# Side-chain swaps in a minibinder for a Bacillales cupin

The target is a cupin domain-containing protein from Bacillales.

Target sequence: MNFPIEQVFSLSAAIAYRHNQIKSTVLISENNTNIVMYAMDSEESISSESSPNRKMVFVLDGSLNITINQTSYALHIGDSFVIDKNTQHAIEALERCKFVQINYNNKEI

Starting minibinder: MREVFRALLRKVSKAFPDYAMVELGSRKFPNGDYRLVFRFFDNNSDKPAEYMLIVSPEELEALVEDEEFIRRMREAVEAQ

A model of the two together, with the target as the first chain:
Amino acid sequence: MNFPIEQVFSLSAAIAYRHNQIKSTVLISENNTNIVMYAMDSEESISSESSPNRKMVFVLDGSLNITINQTSYALHIGDSFVIDKNTQHAIEALERCKFVQINYNNKEI
Amino acid sequence: MREVFRALLRKVSKAFPDYAMVELGSRKFPNGDYRLVFRFFDNNSDKPAEYMLIVSPEELEALVEDEEFIRRMREAVEAQ
């Protein structure tokens, strides 16, 4: 995905909310790293299976919960959270929210 | 998180090992039904393939053991 070069821009403004939807945009995709931006309507949830990759979540707008092993962590604008390798988790919109998901490390294990 | 969603996501992930990542988006409706959206990410596309269905709680539990479900999903995903 191409972004303006040598210009200040807003990631949050580059993705729009849609009613009853989860929108995603791949920002960077490499063999071992991908970066995806999401806009989630309220009441939406994403479940993810265990992965050999670590995942960093960074909140751009709104708020969300990350749940791991029945423990929930609330994130708000500017908050980050790293989910370790081989950890099943869920991301739940507490209100409509936008976040960036960075998956890094080897994906072919 | 519900064990059924975990089992279902594991089943689908195992059935589609060539994708870099499989995610299950869900929403529960007031009548108890769920809208499920599976997203299949690979390293060669800007947009994931998607498969959506609406199921009752009973149908959701049945999907864990349903091999025809995987066949239908594969046909739909490969057509994208």

However plausible they look, the structures and binding effects described here are all computed predictions, not measurements.

## The binder's strands and their surroundings

The first candidate is Glu23Trp, in binder strand 1. The starting design, our baseline, has no reliable placement on the target, so Glu23 has no contacts to assign. Predicted affinity falls. The variant cannot be placed reliably either, leaving no structural explanation for why a bulky aromatic does worse than an acid.

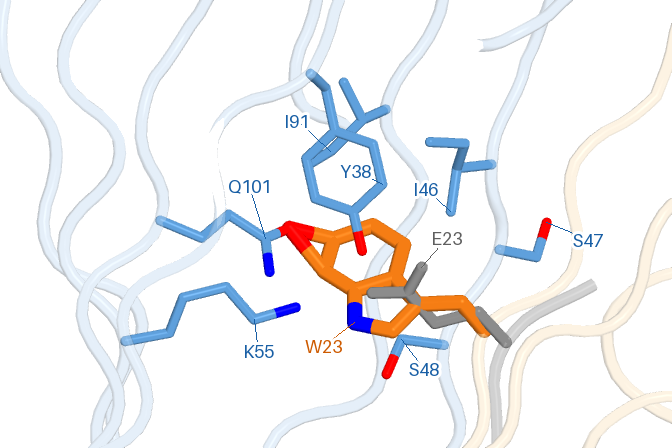
Glu23Trp near target Tyr38, Ile46, Lys55 and Gln101, with the old side chain gray, the new one orange and target residues blue. Here and below, any dashes link polar atoms that lie close in one sampled model; a bond that most other predictions lack is treated as absent in the text.

Ser26Thr/Asn43Leu adds a methyl group in strand 1 and makes a loop residue hydrophobic, again at positions without defined partners. It scores about level with the baseline. The binding mode stays uncertain, and neither swap is kept.

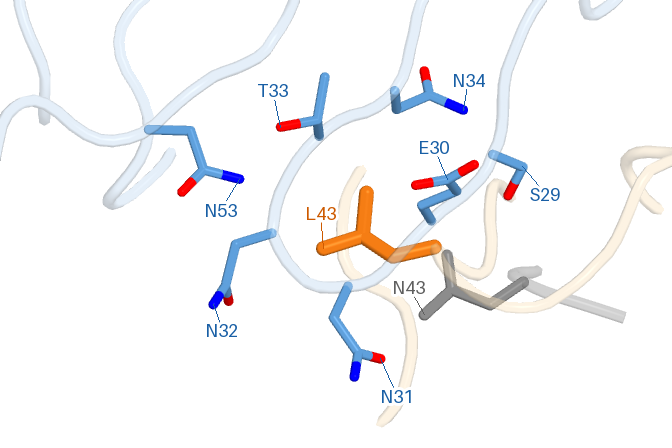
Asn43Leu with target Ser29, Glu30, Asn31 and Asn34.

Leu24Asp puts a charge in strand 1, replacing a leucine whose contacts are unknown. Predicted affinity decreases. There is still no trustworthy complex to inspect, but aspartate is a poor strand former and may unsettle the binder itself.

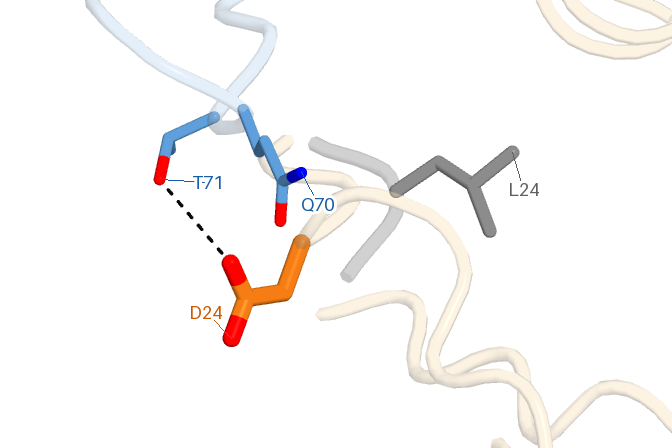
Leu24Asp near target Gln70 and Thr71, with the old binder laid onto the new pose.

Arg10Lys/Arg35Lys keeps the positive charges in helix 1 and strand 2, where neither arginine has an assignable partner. Predicted affinity is essentially unchanged. Lys10 rests against target Glu49, and Lys35 hydrogen-bonds to the backbone of target Asn20. Such polar contacts may gain little over contact with water.

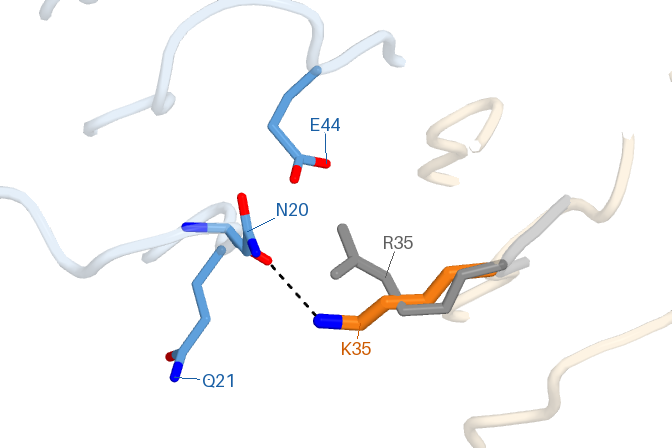
Arg35Lys from the double swap, beside target Asn20, Gln21 and Glu44.

Arg35Lys is then made alone on the same unplaced baseline. It also scores about the same. The bond to the target's Asn20 backbone reappears, so it does not depend on Lys10, but it brings no evident benefit. The starting design remains the baseline.

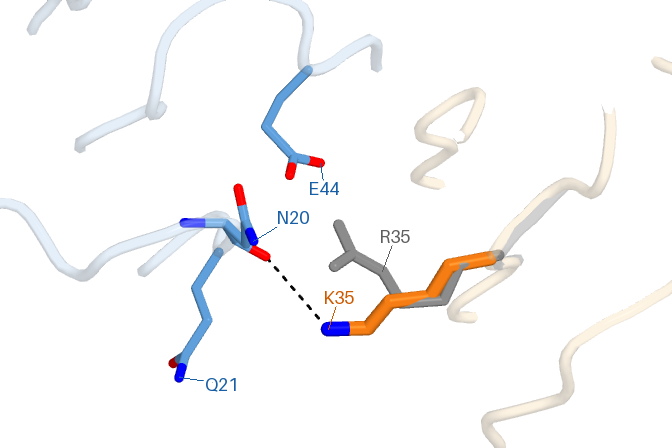
Arg35Lys alone, beside target Asn20, Gln21 and Glu44.

Ala20Trp replaces a tiny strand 1 side chain, with no established contacts, by the largest one available. Predicted affinity rises sharply, and this becomes the baseline. The binder now has a defined placement, with Trp20 lying against target Asn34, Val36 and Asn103. The broad indole probably covers the valine and the neighbouring amides, providing an anchor that a methyl group cannot.

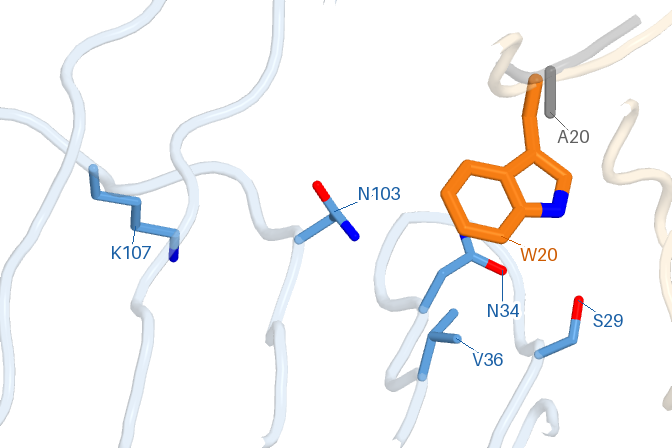
Ala20Trp among target Ser29, Asn34, Val36 and Asn103.

## Helix 1 and the binder's sheet

Arg6Glu/Trp20Pro changes a helix residue that leans on target Gln88, along with the tryptophan covering target Asn34, Val36 and Asn103. The candidate scores below the baseline. Glu6 still meets Gln88, but Pro20 makes no lasting contact. Losing the indole is a likely cause, and proline can distort a strand, though the charge reversal may also contribute.

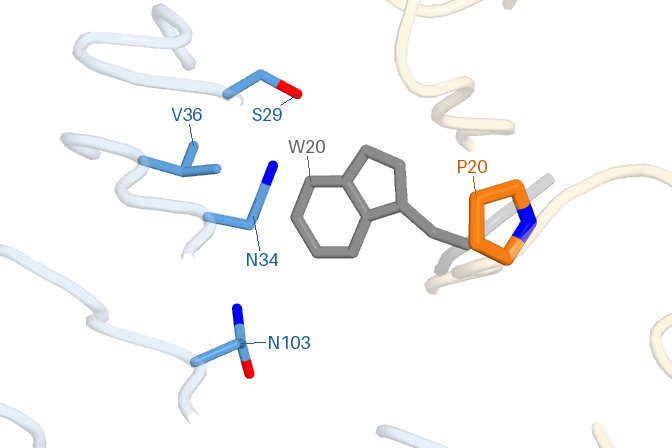
Trp20Pro with target Ser29, Asn34, Val36 and Asn103.

Phe5Ser/Trp20Tyr puts a different aromatic on that patch and shrinks Phe5, which only grazes target Ser47. Predicted affinity falls. Tyr20 reaches only target Asn34, and Ser5 has no persistent partner. Tyrosine may be too small to span the patch, but removing a phenylalanine could also loosen the binder's core, and the two effects cannot be separated.

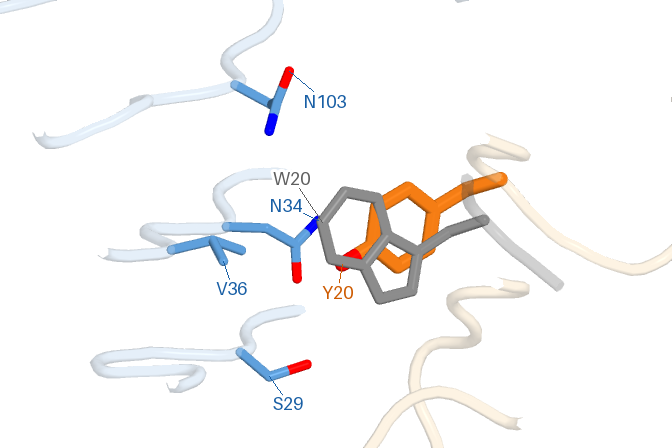
Trp20Tyr with target Ser29, Asn34, Val36 and Asn103.

Next is Leu24Lys, at a residue whose backbone pairs with that of target Ser47. The result is a decrease in predicted affinity. Lys24 keeps the pairing and even adds a hydrogen bond to Ser47, but binder Asp46 loses its backbone bond to target Val26. As with aspartate, a charged replacement may disturb packing that leucine provides within the binder.

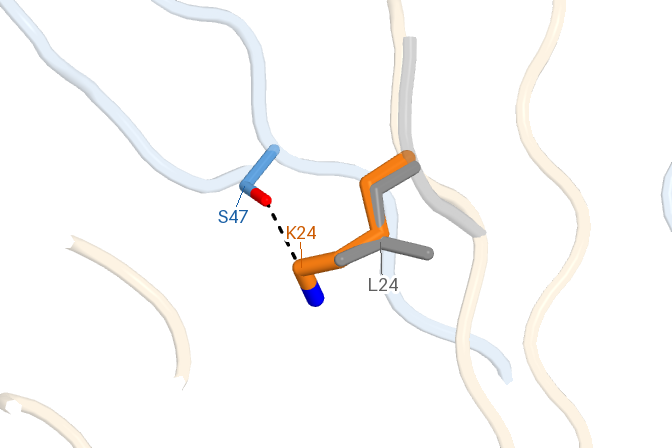
Leu24Lys next to target Ser47.

Arg35Tyr/Asp42Tyr replaces two charged residues. Arg35 forms a salt bridge with target Glu44 and bonds to the target's Asn20 backbone, while Asp42 just brushes target Ser29. This pair scores below the baseline.

Tyr35 only skims Asn20, and Tyr42 does no more at Ser29. Binder Arg27 loses its links to target Ser42 and Glu43, and binder Asp46 lets go of target Val26. New hydrogen bonds from binder Ser26 to target Ser45 and from the binder's Asn44 backbone to target Ser29 apparently do not compensate. This acidic stretch of the target probably prefers positive partners.

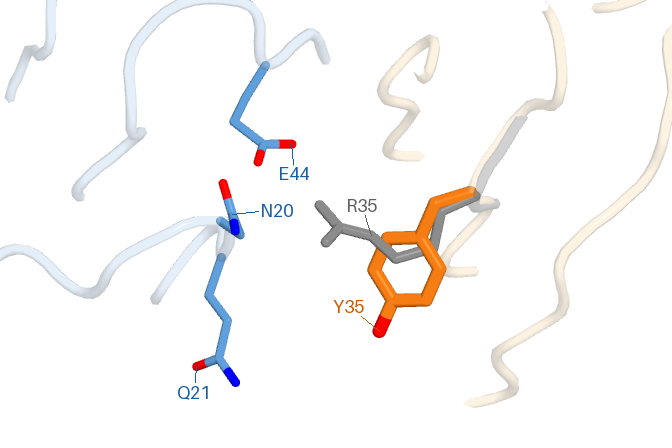
Arg35Tyr facing target Asn20, Gln21 and Glu44.

Glu23Gly removes a side chain that hydrogen-bonds to target Tyr38 and Gln101 and sits against target Tyr38 and Ile46. Predicted affinity falls steeply, and the binder can no longer be placed with confidence. The carboxylate likely helps fix the binder's position, while glycine's flexibility may also weaken the strand. A need for these specific polar bonds would fit the earlier tryptophan result at position 23 too.

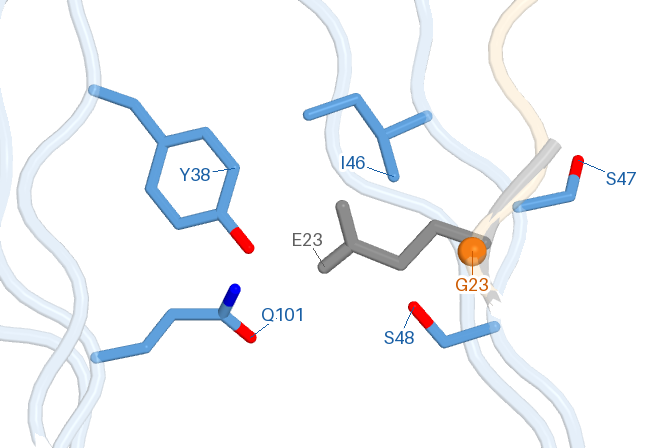
Glu23Gly laid onto the earlier design's pose, with target Tyr38, Ile46, Ser48 and Gln101.

## Strand 2 and the loop that follows

With the baseline still carrying only Ala20Trp, Lys47Glu reverses the charge of a loop residue that has no consistent target contact. Predicted affinity increases, and the swap is carried forward. Glu47 lightly touches target Lys23, Ser24 and Thr25, while binder Met1 settles against target Ser47, Gln88 and His89. Replacing repulsion from Lys23 with attraction is a plausible reason, since charges interact even without close packing.

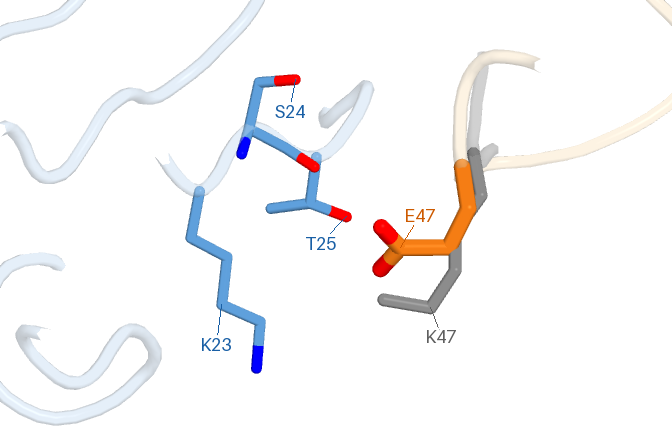
Lys47Glu alongside target Lys23, Ser24 and Thr25.

Arg39Met/Asp46Glu alters both strand 2 and the loop. Arg39 lies against target Ile22 and bonds to its backbone. Asp46 does likewise with target Met1 and also pairs backbones with target Val26. The candidate scores far above the baseline and replaces it.

Met39 now packs against target Tyr38, and Glu46 keeps the aspartate's contacts. Binder Glu23 stops packing against Tyr38 but gains a hydrogen bond to target Ser48 and a salt bridge with target Lys55, while Trp20 renews its contact with target Asn103. A neutral, flexible methionine may suit the aromatic ring and free Glu23 to engage the lysine. Neither swap is tested alone, however, so the credit belongs to the pair.

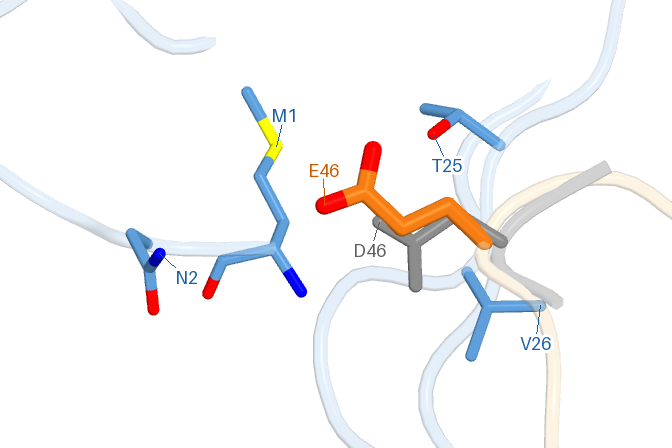
Asp46Glu with target Met1, Asn2, Thr25 and Val26.

## The strand pairing at target Ser45 and Ser47

Leu24Arg places a long, positive side chain where the binder's backbone pairs with target Ser47. There is a large fall in predicted affinity. No dependable binding mode remains, so contacts cannot explain the loss, but it fits the idea that this position needs a hydrophobic side chain to support the strand.

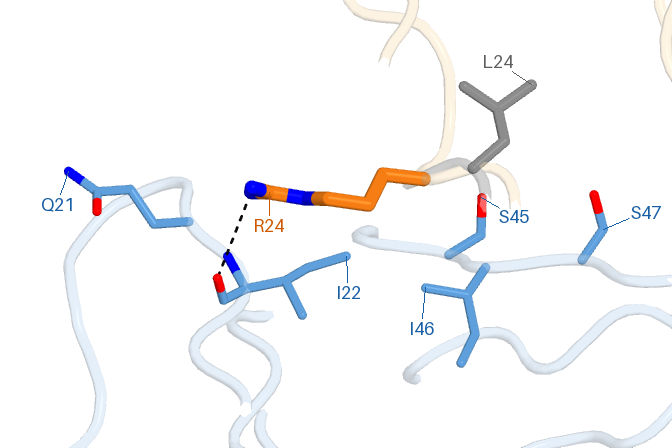
Leu24Arg near target Ile22, Ser45, Ile46 and Ser47.

Leu24Tyr puts an uncharged aromatic at the same spot opposite target Ser47. It scores far below the baseline. Tyr24 retains the backbone bond and packs against Ser47, and binder Phe41 gains contact with target Ser24. Binder Met1, however, loses its place on target Ser47, Gln88 and His89. The ring may crowd it out, suggesting that leucine's size and shape matter as well as its lack of charge.

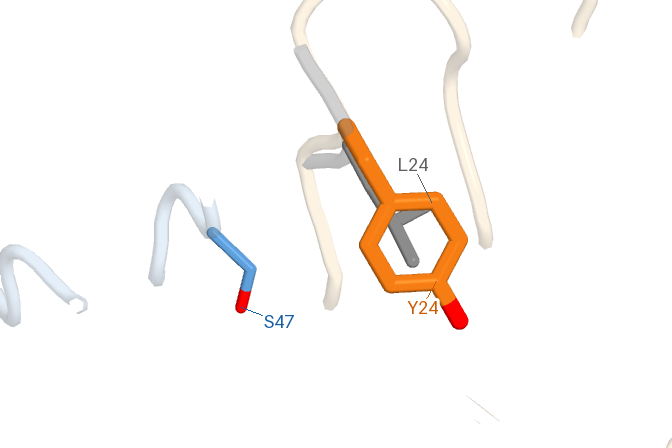
Leu24Tyr next to target Ser47.

In Arg10Asn/Ser26Tyr, the outgoing arginine forms a salt bridge with target Glu49, and the serine pairs its backbone with target Ser45. Predicted affinity decreases. The binder adopts a different pose, with Asn10 hydrogen-bonding to target Ser29 and Asn34, and Tyr26 pairing with and resting on target Ile22. The lost charge, the added bulk or both may disfavor the earlier arrangement.

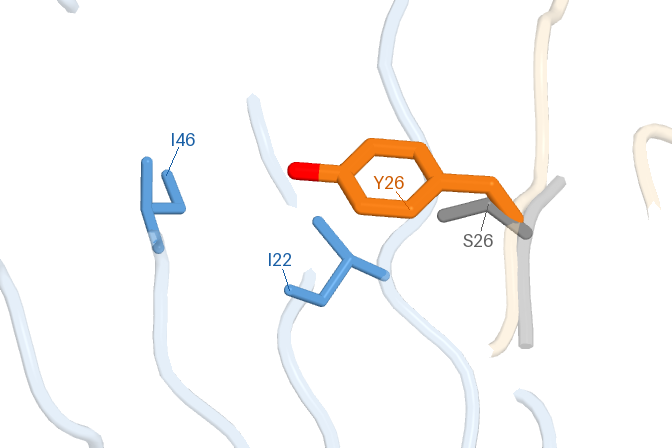
Ser26Tyr with target Ile22 and Ile46, the old binder laid onto the new pose.

Trp20Glu/Glu23Leu changes the indole on target Asn34, Val36 and Asn103, together with the acid linked to target Tyr38, Ser48, Lys55 and Gln101. Predicted affinity falls a long way, and the binder shifts. Glu20 now engages target Ser51 and Lys55, while Leu23 pairs backbones with target Ser47. Binder Val22 and Leu24 pick up target Ile46, Leu24 also meets target Ile22, and binder Met1 loses its packing. The strand seems to slide so that an acid still reaches Lys55, but the new contacts apparently cannot replace the aromatic anchor and polar network.

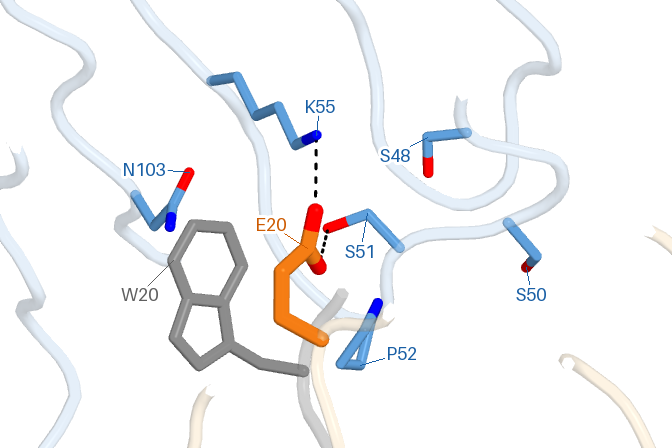
Trp20Glu near target Ser51, Lys55 and Asn103, with the old binder laid onto the new pose.

## What the interface favors

The best design overall is Ala20Trp/Arg39Met/Asp46Glu/Lys47Glu, which scores far above the start and has a confidently predicted interface.

Its sequence: MREVFRALLRKVSKAFPDYWMVELGSRKFPNGDYRLVFMFFDNNSEEPAEYMLIVSPEELEALVEDEEFIRRMREAVEAQ

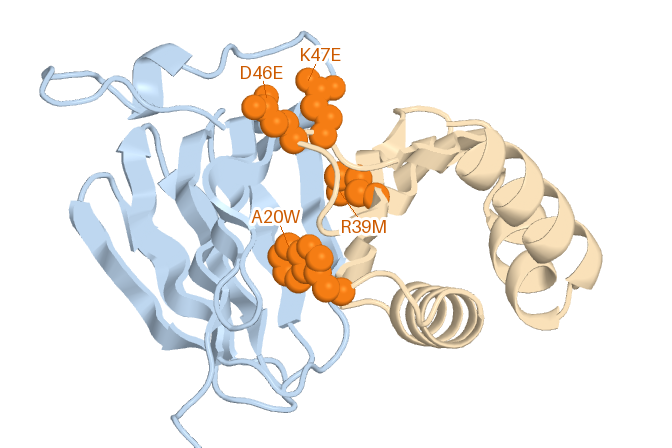
The final complex, with the target pale blue, the binder pale orange and side chains that differ from the start as orange spheres.

The predictions favor a binder that pairs strand 1 with the target, joining the backbones of Leu24 and Ser26 to target Ser47 and Ser45. Position 20 does best with a broad aromatic, tryptophan, over target Asn34, Val36 and Asn103. Position 23 does best with glutamate, reaching target Tyr38, Ser48, Lys55 and Gln101. Leucine is preferred at 24 over every replacement tried, even though its contact with the target runs through the backbone.

In strand 2, the favored design sets hydrophobic Met39 on target Tyr38 and Phe41 on target Val26 and Val36. Methionine's benefit is seen only together with Glu46, which holds target Met1 and Val26, and Phe41 is never varied. Around these, charges are complementary: binder Arg27 meets target Asp41, Glu43 and Glu44, Arg35 meets target Glu44, Arg10 meets target Glu49, and Glu47 forms a salt bridge with target Lys23.

The predictions argue against shrinking Trp20, removing the acid at 23, or putting a charge or a bulky ring at 24. Candidates that give up the positive charge at 10 or 35 also score lower, though each carries a second swap. Judge any new contact by what happens across the whole interface, because a local gain can come with losses elsewhere.